# Notebook: a three-helix minibinder on a TOG domain

The target was a TOG domain-containing protein from Ascaridoidea, possibly only one domain of the full protein. TOG domains are best known for binding tubulin.

Target sequence: SCTRQCWKQHEKIVHEFQYISVIFERFKEKKPTLRDPLIECIDAVAATVNLDTLLDDFTASMDKPNPNIKLQACNFVYRVMKNYSQNCAPKKVIKGVAPLLIKFTSDSDAEVRDAACSALGSMMRLTGEKVMNTFIGNLQEDKVKMKKV

Starting binder, 65 residues: DDKEIQALIAIVRAQAKIAKAEGSNPEAYRELLKSHKKMKKYYRKGNYKKVRKIFKKALKYIKSL

The predicted pose of the binder on its target:
């Protein structure tokens, strides 16, 4: 049908722009003139597609050991989640990234820890404290660091 | 959709900035700049079909980065 054919074309276009992992790899480079253009690029890519379609590539990028990649991934989650209302929360994305963000609250890098807490807080605004606590586990000693938007 | 078209223009702009910062592919930088200027021109004219067409051509240079 027409909808099935349009769906296939949409996947092809999204696939061509789902090189978000390539962009995130570039954050491990410490060239300051690249940082802002890279941020601009990932935000623009995210605006063209449904985040559910990017989830696998994005979580693979988050799971990299480099602290600059982790930091920028957390900041990206924060920026993206601010754009949703509570009745439009991207629950699949939130469920997929929450375990990694929880892991990052204990990261060796202080900026990564802070950014992970902020990103979790932005997701808690969308899901509510009760639902988010099922993903957070034993983070009650860090509740003060979880920023709400 | 107006937001989709603005996002396509933003992608080309950002990729041009990345190409400039790297400096290793001056042809891609020049072509992305040309594409960005043309996309803004047709966006102002309301010709979204042409903006998408220019974006598809720019993809060649984006992939070369």
């Amino acid at each position: 049908s027409c909808t099935r054919q349009c769906w296939k074309q949409h996947e092809k276009i999204v696939h061509e722009f789902q090189y978000i992992s390539v962009i995130f790899e570039r954050f491990k480079e410490k060239k300051p003139t690249l940082r802002d253009p890279l941020i601009e690029c990932i935000d623009a890519v995210a605006a063209t597609v449904n985040l559910d379609t990017l989830l696998d590539d994005f979580t693979a990028s988050m799971d990299k050991p480099n602290p600059n990649i982790k930091l920028q991934a957390c900041n990206f989650v924060y920026r993206v989640m601010k754009n949703y209302s509570q009745n439009c929360a991207p629950k699949k994305v939130i469920k997929g990234v929450a375990p990694l963000l929880i892991k990052f609250t204990s990261d060796s890098d202080a900026e990564v820890r802070d950014a992970a807490c902020s990103a979790l807080g932005s997701m808690m605004r969308l899901t509510g404290e009760k639902v988010m606590n099922t993903f957070i586990g034993n983070l009650q000693e860090d509740k003060v660091k979880m920023k709400k938007v | 959709d107006d937001k989709e078209i603005q996002a396509l223009i933003a992608i080309v702009r950002a990729q041009a900035k990345i190409a400039k910062a790297e400096g290793s592919n001056p042809e891609a930088y020049r072509e992305l700049l040309k594409s960005h200027k043309k996309m803004k021109k047709y966006y102002r004219k309301g010709n979204y079909k042409k903006v998408r067409k220019i974006f598809k051509k720019a993809l060649k240079y984006i992939k070369s980065l």

Everything reported here, structures and outcomes alike, was computed from predicted complexes judged at their interface; nothing was measured.

The starting design lay along the target's helices with two of its own. Binder helix 1 did most of the work: A7 sat on target A47 and T48, I11 on A44 and V45, A14 on E40 and C41, Q15 on C41, and I18 on P37 and L38. Further along, A21 rested on T33 and L34, and its backbone hydrogen-bonded to K31 in a target loop. Charge pairs framed this strip, with binder R13 and K17 facing target E40, and binder E22 facing R26. From helix 3, F55 and L59 both covered target F17.

Each candidate below was built on the baseline, meaning the best design so far.

## 1. I18P

The edit replaced isoleucine with proline in the middle of helix 1. The candidate ranked far lower, and the baseline stayed as it was. I18 had been resting on target P37 and L38; with P18, the model found no placement it could trust, so there were no new contacts to read. Proline fits poorly inside a helix, which probably explains the drop.

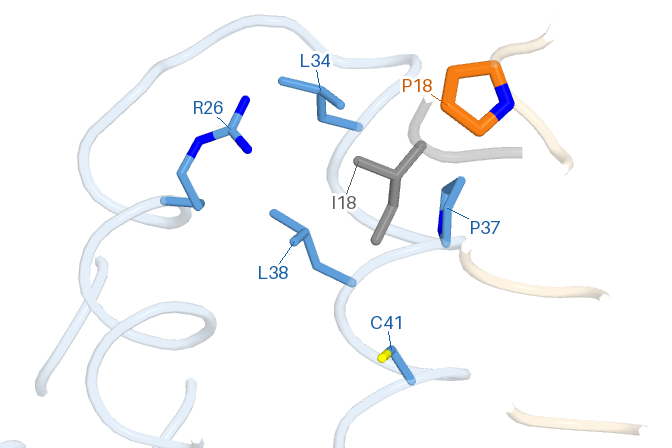
Close-up of I18P laid onto the earlier design's pose, old side chain gray, new one orange, and target residues R26, L34, P37, L38 and C41 blue. The close-ups each come from a single predicted structure, whose polar contacts are dashed; the text goes by what most predictions agree on, which may be fewer bonds.

## 2. Q15L

This edit put leucine in place of glutamine on helix 1. The candidate was a better predicted binder and became the baseline. Both side chains sat against target C41, so the partner did not change, only the character of the contact. Leucine has no polar group to bury there, a likely reason for the gain.

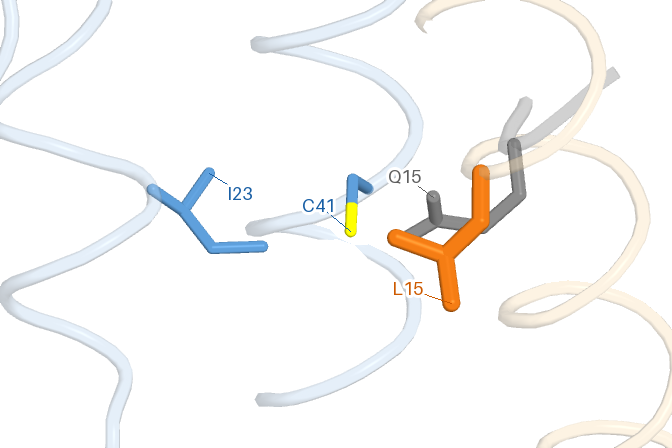
Close-up of Q15L, with target residues I23 and C41.

## 3. I18M + L65F

One edit swapped isoleucine for methionine in helix 1; the other put phenylalanine at the binder's last residue. Together they ranked lower, and the baseline was kept. M18 still touched target P37, L38 and C41 but lost L34, while the backbone of residue 65 kept its hydrogen bond to R26. Elsewhere, E22 lost its salt bridge with R26 and I11 its contact with F17, though L59 gained Y19. With two edits made at once, the blame cannot be assigned.

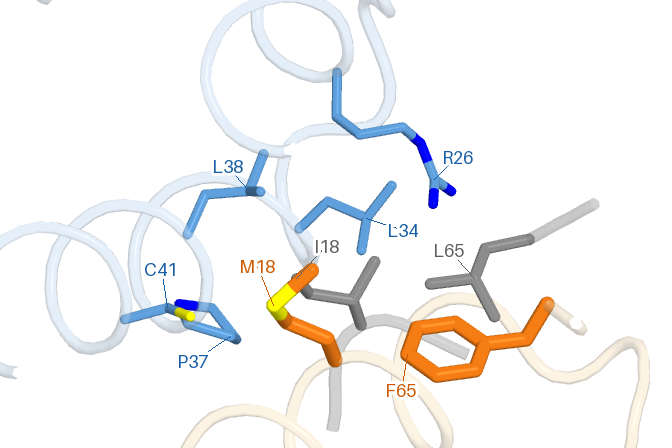
Close-up of I18M + L65F, with target residues R26, L34, P37, L38 and C41.

## 4. I18K

Here lysine took the place of isoleucine at position 18. The candidate fell far below the baseline, which did not change. I18 had been touching target L34, P37, L38 and C41, a largely greasy group; for K18, the model offered no reliable pose. A positive charge probably pays too much to be buried among such neighbors.

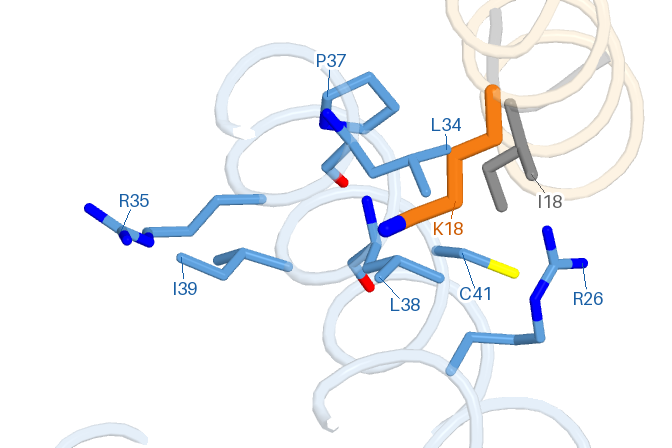
Close-up of I18K laid onto the earlier design's pose, with target residues R26, L34, R35, P37, L38, I39 and C41.

## 5. E4D

The edit shortened an acidic side chain near the start of helix 1. It made a poorer predicted binder, so the baseline held. E4 had hydrogen-bonded to target H10 and lain against it; D4 lost both contacts and only grazed T48. The charge was the same, so the shorter reach is the likelier cause. Binder E22 also ended up near target E29, an unhelpful pairing of like charges.

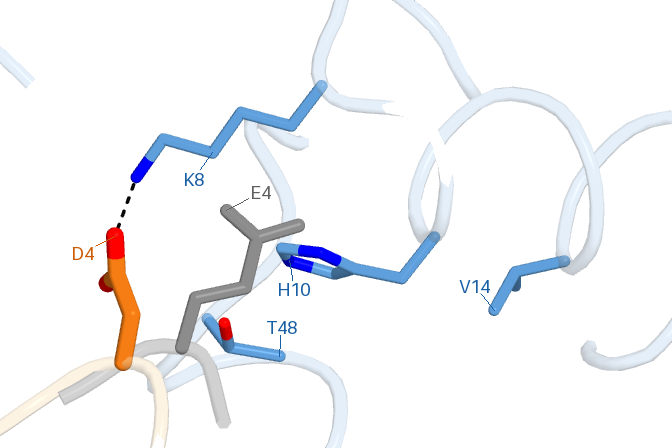
Close-up of E4D, with target residues K8, H10, V14 and T48.

## 6. A14Y

Tyrosine replaced alanine in the middle of helix 1. The candidate ranked far lower and was not carried forward. A14 had sat closely on target E40 and C41, and with Y14 no dependable pose emerged. Tyrosine is much larger than alanine, and there was probably no room for it between the two helices.

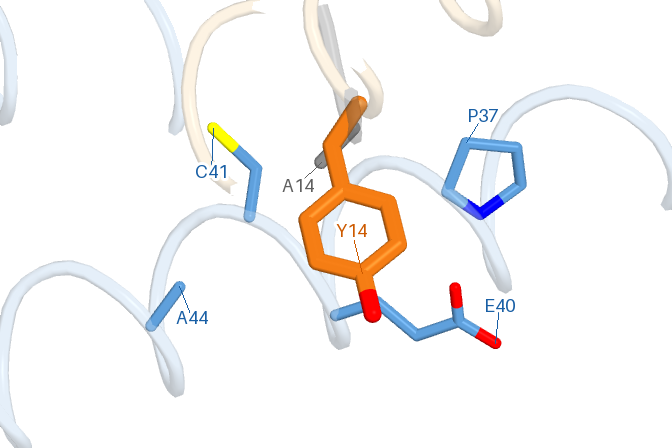
Close-up of A14Y, with target residues P37, E40, C41 and A44.

## 7. E4H

Position 4 came up again, this time with histidine for glutamate. The candidate ranked level with the baseline, which was retained. H4 gave up the hydrogen bond and contact with target H10 and settled on T48 instead, while F55 on helix 3 lost its contact with F17. Why these losses cost nothing overall is not clear from the contacts.

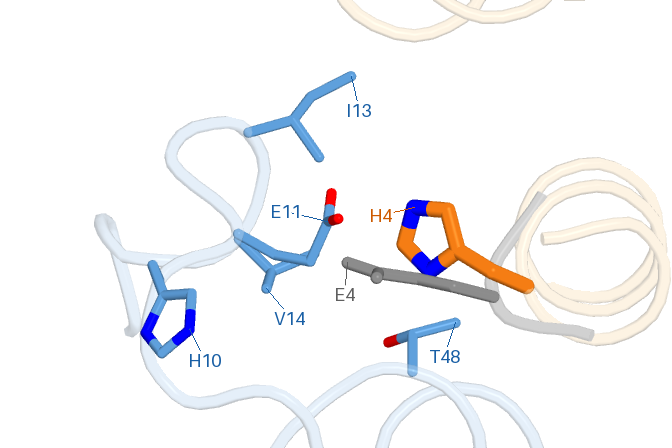
Close-up of E4H, with target residues H10, E11, I13, V14 and T48.

## 8. A7N

The edit exchanged alanine for asparagine on helix 1. It ranked higher and was adopted as the baseline. N7 kept A7's contacts with target A47 and T48, and its side chain added a hydrogen bond to the backbone of A47. That extra polar contact, made by a still compact residue, plausibly accounts for the improvement.

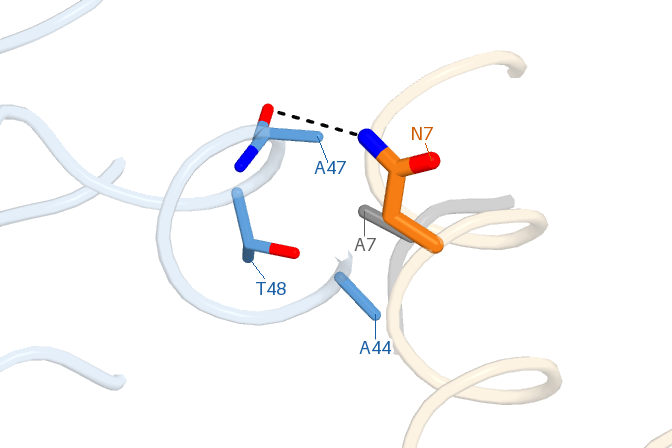
Close-up of A7N, with target residues A44, A47 and T48.

## 9. F55Y + K63R

Two edits arrived together, tyrosine for phenylalanine on helix 3 and arginine for lysine in the tail loop. The pair was a better predicted binder and set a new baseline. The pose shifted. F55 had covered target F17; Y55 now lay on W7 and H10 and hydrogen-bonded to H10 and Y19. K63 had rested on Y19, whereas R63 hydrogen-bonded to the backbone of E16. Binder E4 and L8 gained W7, while N7 lost its contacts with A47. The contacts do not show which edit mattered more.

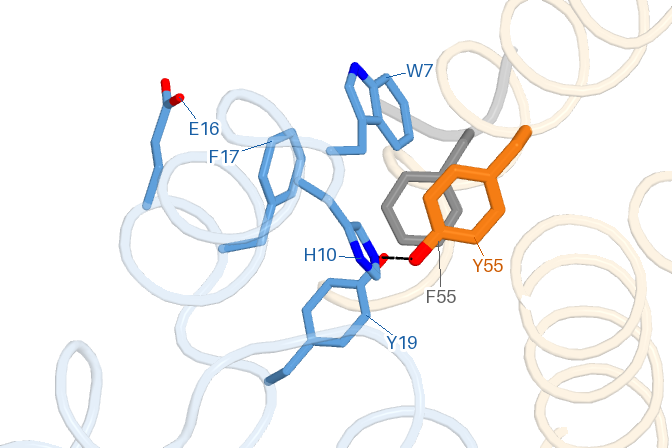
Close-up of F55Y, with target residues W7, H10, E16, F17 and Y19.

## 10. L8V + I62D

One edit trimmed leucine to valine on helix 1, and the other put aspartate in place of isoleucine on helix 3. The candidate ranked far lower, leaving the baseline untouched. The binder took up a different pose. V8 moved from target W7 and H10 to F17 and Y19. I62 had covered F17, Y19 and V22, while D62 formed a salt bridge with R26 instead. Losing a greasy side chain at 62 may have cost more than the new charge pair returned, but the two edits were not separated.

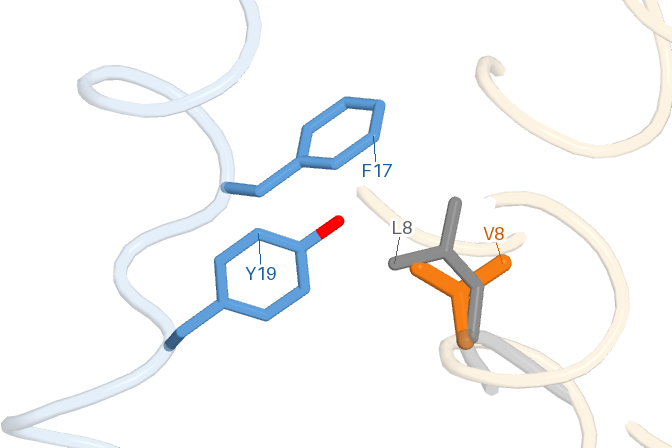
Close-up of L8V, the old binder laid onto the new pose, with target residues F17 and Y19.

## 11. R52Y

This edit changed arginine to tyrosine on helix 3. It was a poorer predicted binder and was set aside. R52 had lain on target W7; Y52 moved to H10 and hydrogen-bonded to its backbone. Around it, E4 lost its hydrogen bond to the W7 backbone, L8 its contact with H10, and E22 its contact with R26. The new contact at 52 looks sound by itself, so the reason for the drop remains uncertain.

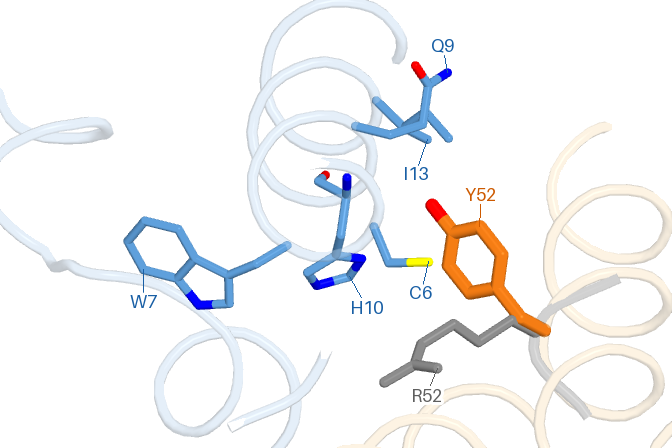
Close-up of R52Y, with target residues C6, W7, Q9, H10 and I13.

## 12. E4F

At position 4, phenylalanine now replaced glutamate. The candidate ranked higher and became the baseline. E4 had been engaged with target W7; after a shift in pose, F4 lay on I13, F17 and T48. N7 recovered its contact with A47 and the hydrogen bond to that residue's backbone, and L8 moved from W7 and H10 to F17. A large aromatic side chain probably suits the greasy surface of I13 and F17 better than a charged one.

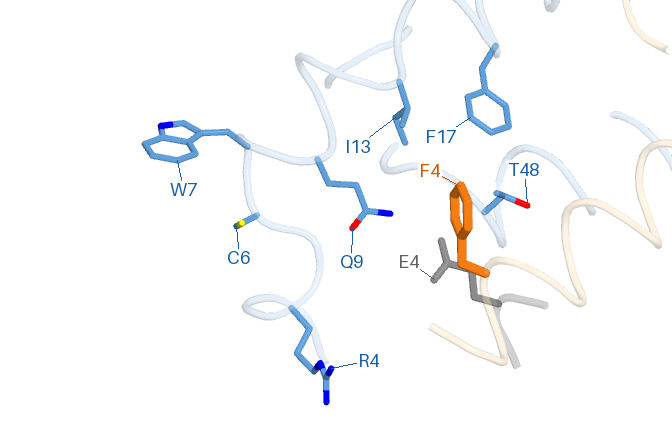
Close-up of E4F, with target residues R4, C6, W7, Q9, I13, F17 and T48.

## 13. L59V

The edit cut leucine back to valine on helix 3. It ranked lower, and the baseline stood. L59 had touched target E16 and Y19; V59 kept Y19 and picked up F17 but lost E16. A21 also lost T33, and the backbone of E22 lost its hydrogen bond to K31. Valine's smaller size may have left this side less well filled.

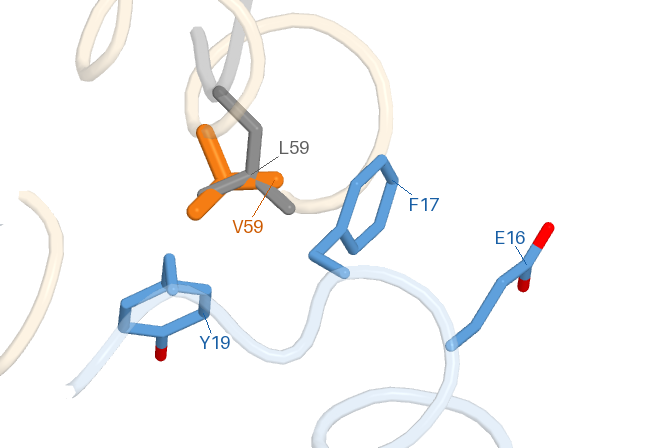
Close-up of L59V, with target residues E16, F17 and Y19.

## 14. R63Q

Glutamine replaced arginine in the tail loop. The candidate ranked about the same, so the baseline was not replaced. R63 had rested on target V22 alone, and Q63 made only faint contact with V22 and R26. So little rested on this residue that its replacement probably had little to disturb.

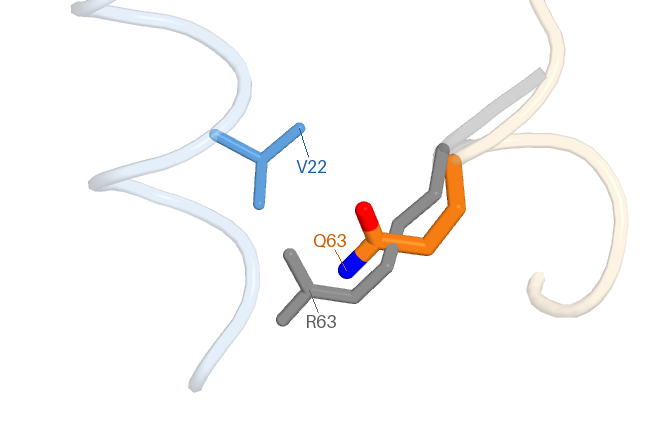
Close-up of R63Q, with target residue V22.

## 15. A21L

This edit enlarged alanine to leucine near the end of helix 1. The candidate was a far poorer predicted binder and went no further. L21 still covered target T33 and L34 and added P37, but the backbone hydrogen bond to K31 was gone. I18 also lost C41. The added bulk probably kept the helix from sitting as closely as alanine had allowed.

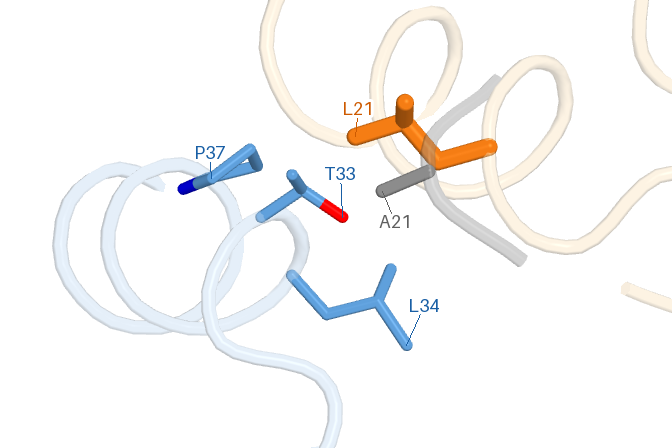
Close-up of A21L, with target residues T33, L34 and P37.

## 16. I11S

Serine took the place of isoleucine on helix 1. The candidate drew level with the baseline, which was kept. I11 had covered target F17, A44 and V45, while S11 made only light contact with Y19, C41, A44 and V45. N7 lost its hydrogen bond to the A47 backbone, though L8 gained T48 and L15 gained Y19. The contacts would suggest a loss, and they do not explain why none appeared.

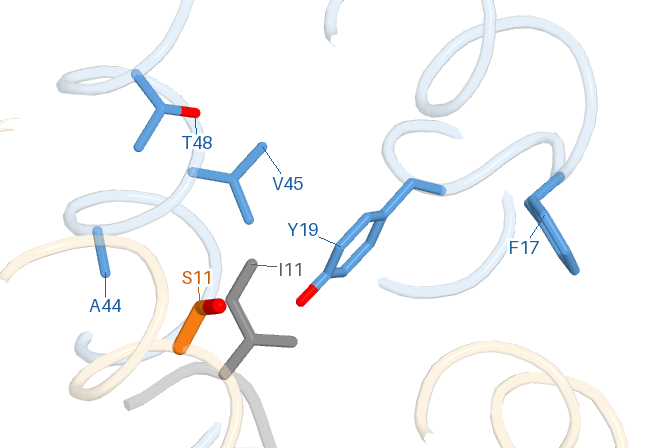
Close-up of I11S, with target residues F17, Y19, A44, V45 and T48.

## The final design

The best design was the baseline from candidate 12, carrying Q15L, A7N, F55Y + K63R and E4F. It ranked far higher than the start, with a confidently predicted interface.

Final binder: DDKFIQNLIAIVRALAKIAKAEGSNPEAYRELLKSHKKMKKYYRKGNYKKVRKIYKKALKYIRSL

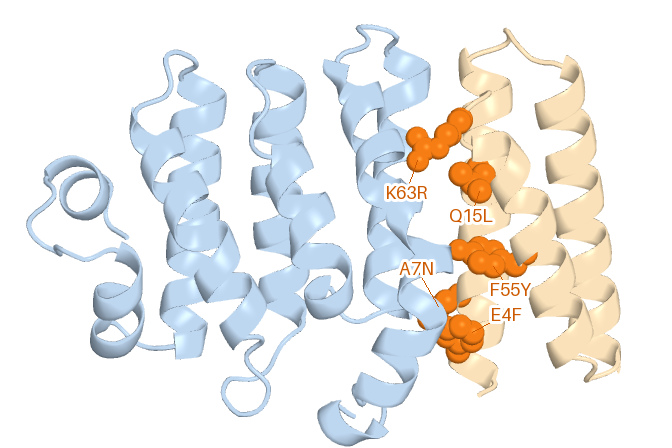
The whole final complex, target pale blue and binder pale orange, with the side chains that differ from the start as orange spheres.

## What this target wants from a binder

The predictions favor a helix 1 that lies close along the target, with side chains matched to the space available. Position 18, over L34, P37, L38 and C41, favors isoleucine: lysine and proline were far worse, and methionine was worse alongside a second edit. Position 15 favors leucine against C41. Positions 14 and 21 favor alanine, since larger side chains there were strongly disfavored. Position 7 favors a compact polar residue, asparagine, that can reach the A47 backbone.

Position 4 favors a large aromatic, phenylalanine, over I13 and F17; histidine only matched glutamate, and aspartate was worse. On helix 3, leucine was favored over valine at 59 and arginine over tyrosine at 52. Tyrosine at 55 came in with a better pair, and its partner at 63 later tolerated glutamine, so the credit leans toward Y55 without being settled. A greasy residue at 62 seems wise, though I62D was tried only alongside L8V.

Position 11 appears tolerant, as serine did no worse than isoleucine. The charge pairs of R13 and K17 with E40, and of E22 with R26, suit the target's charges, but no edit tested them directly. Above all, the predictions advise against proline or buried charge at 18 and against bulk where helix 1 runs closest to the target.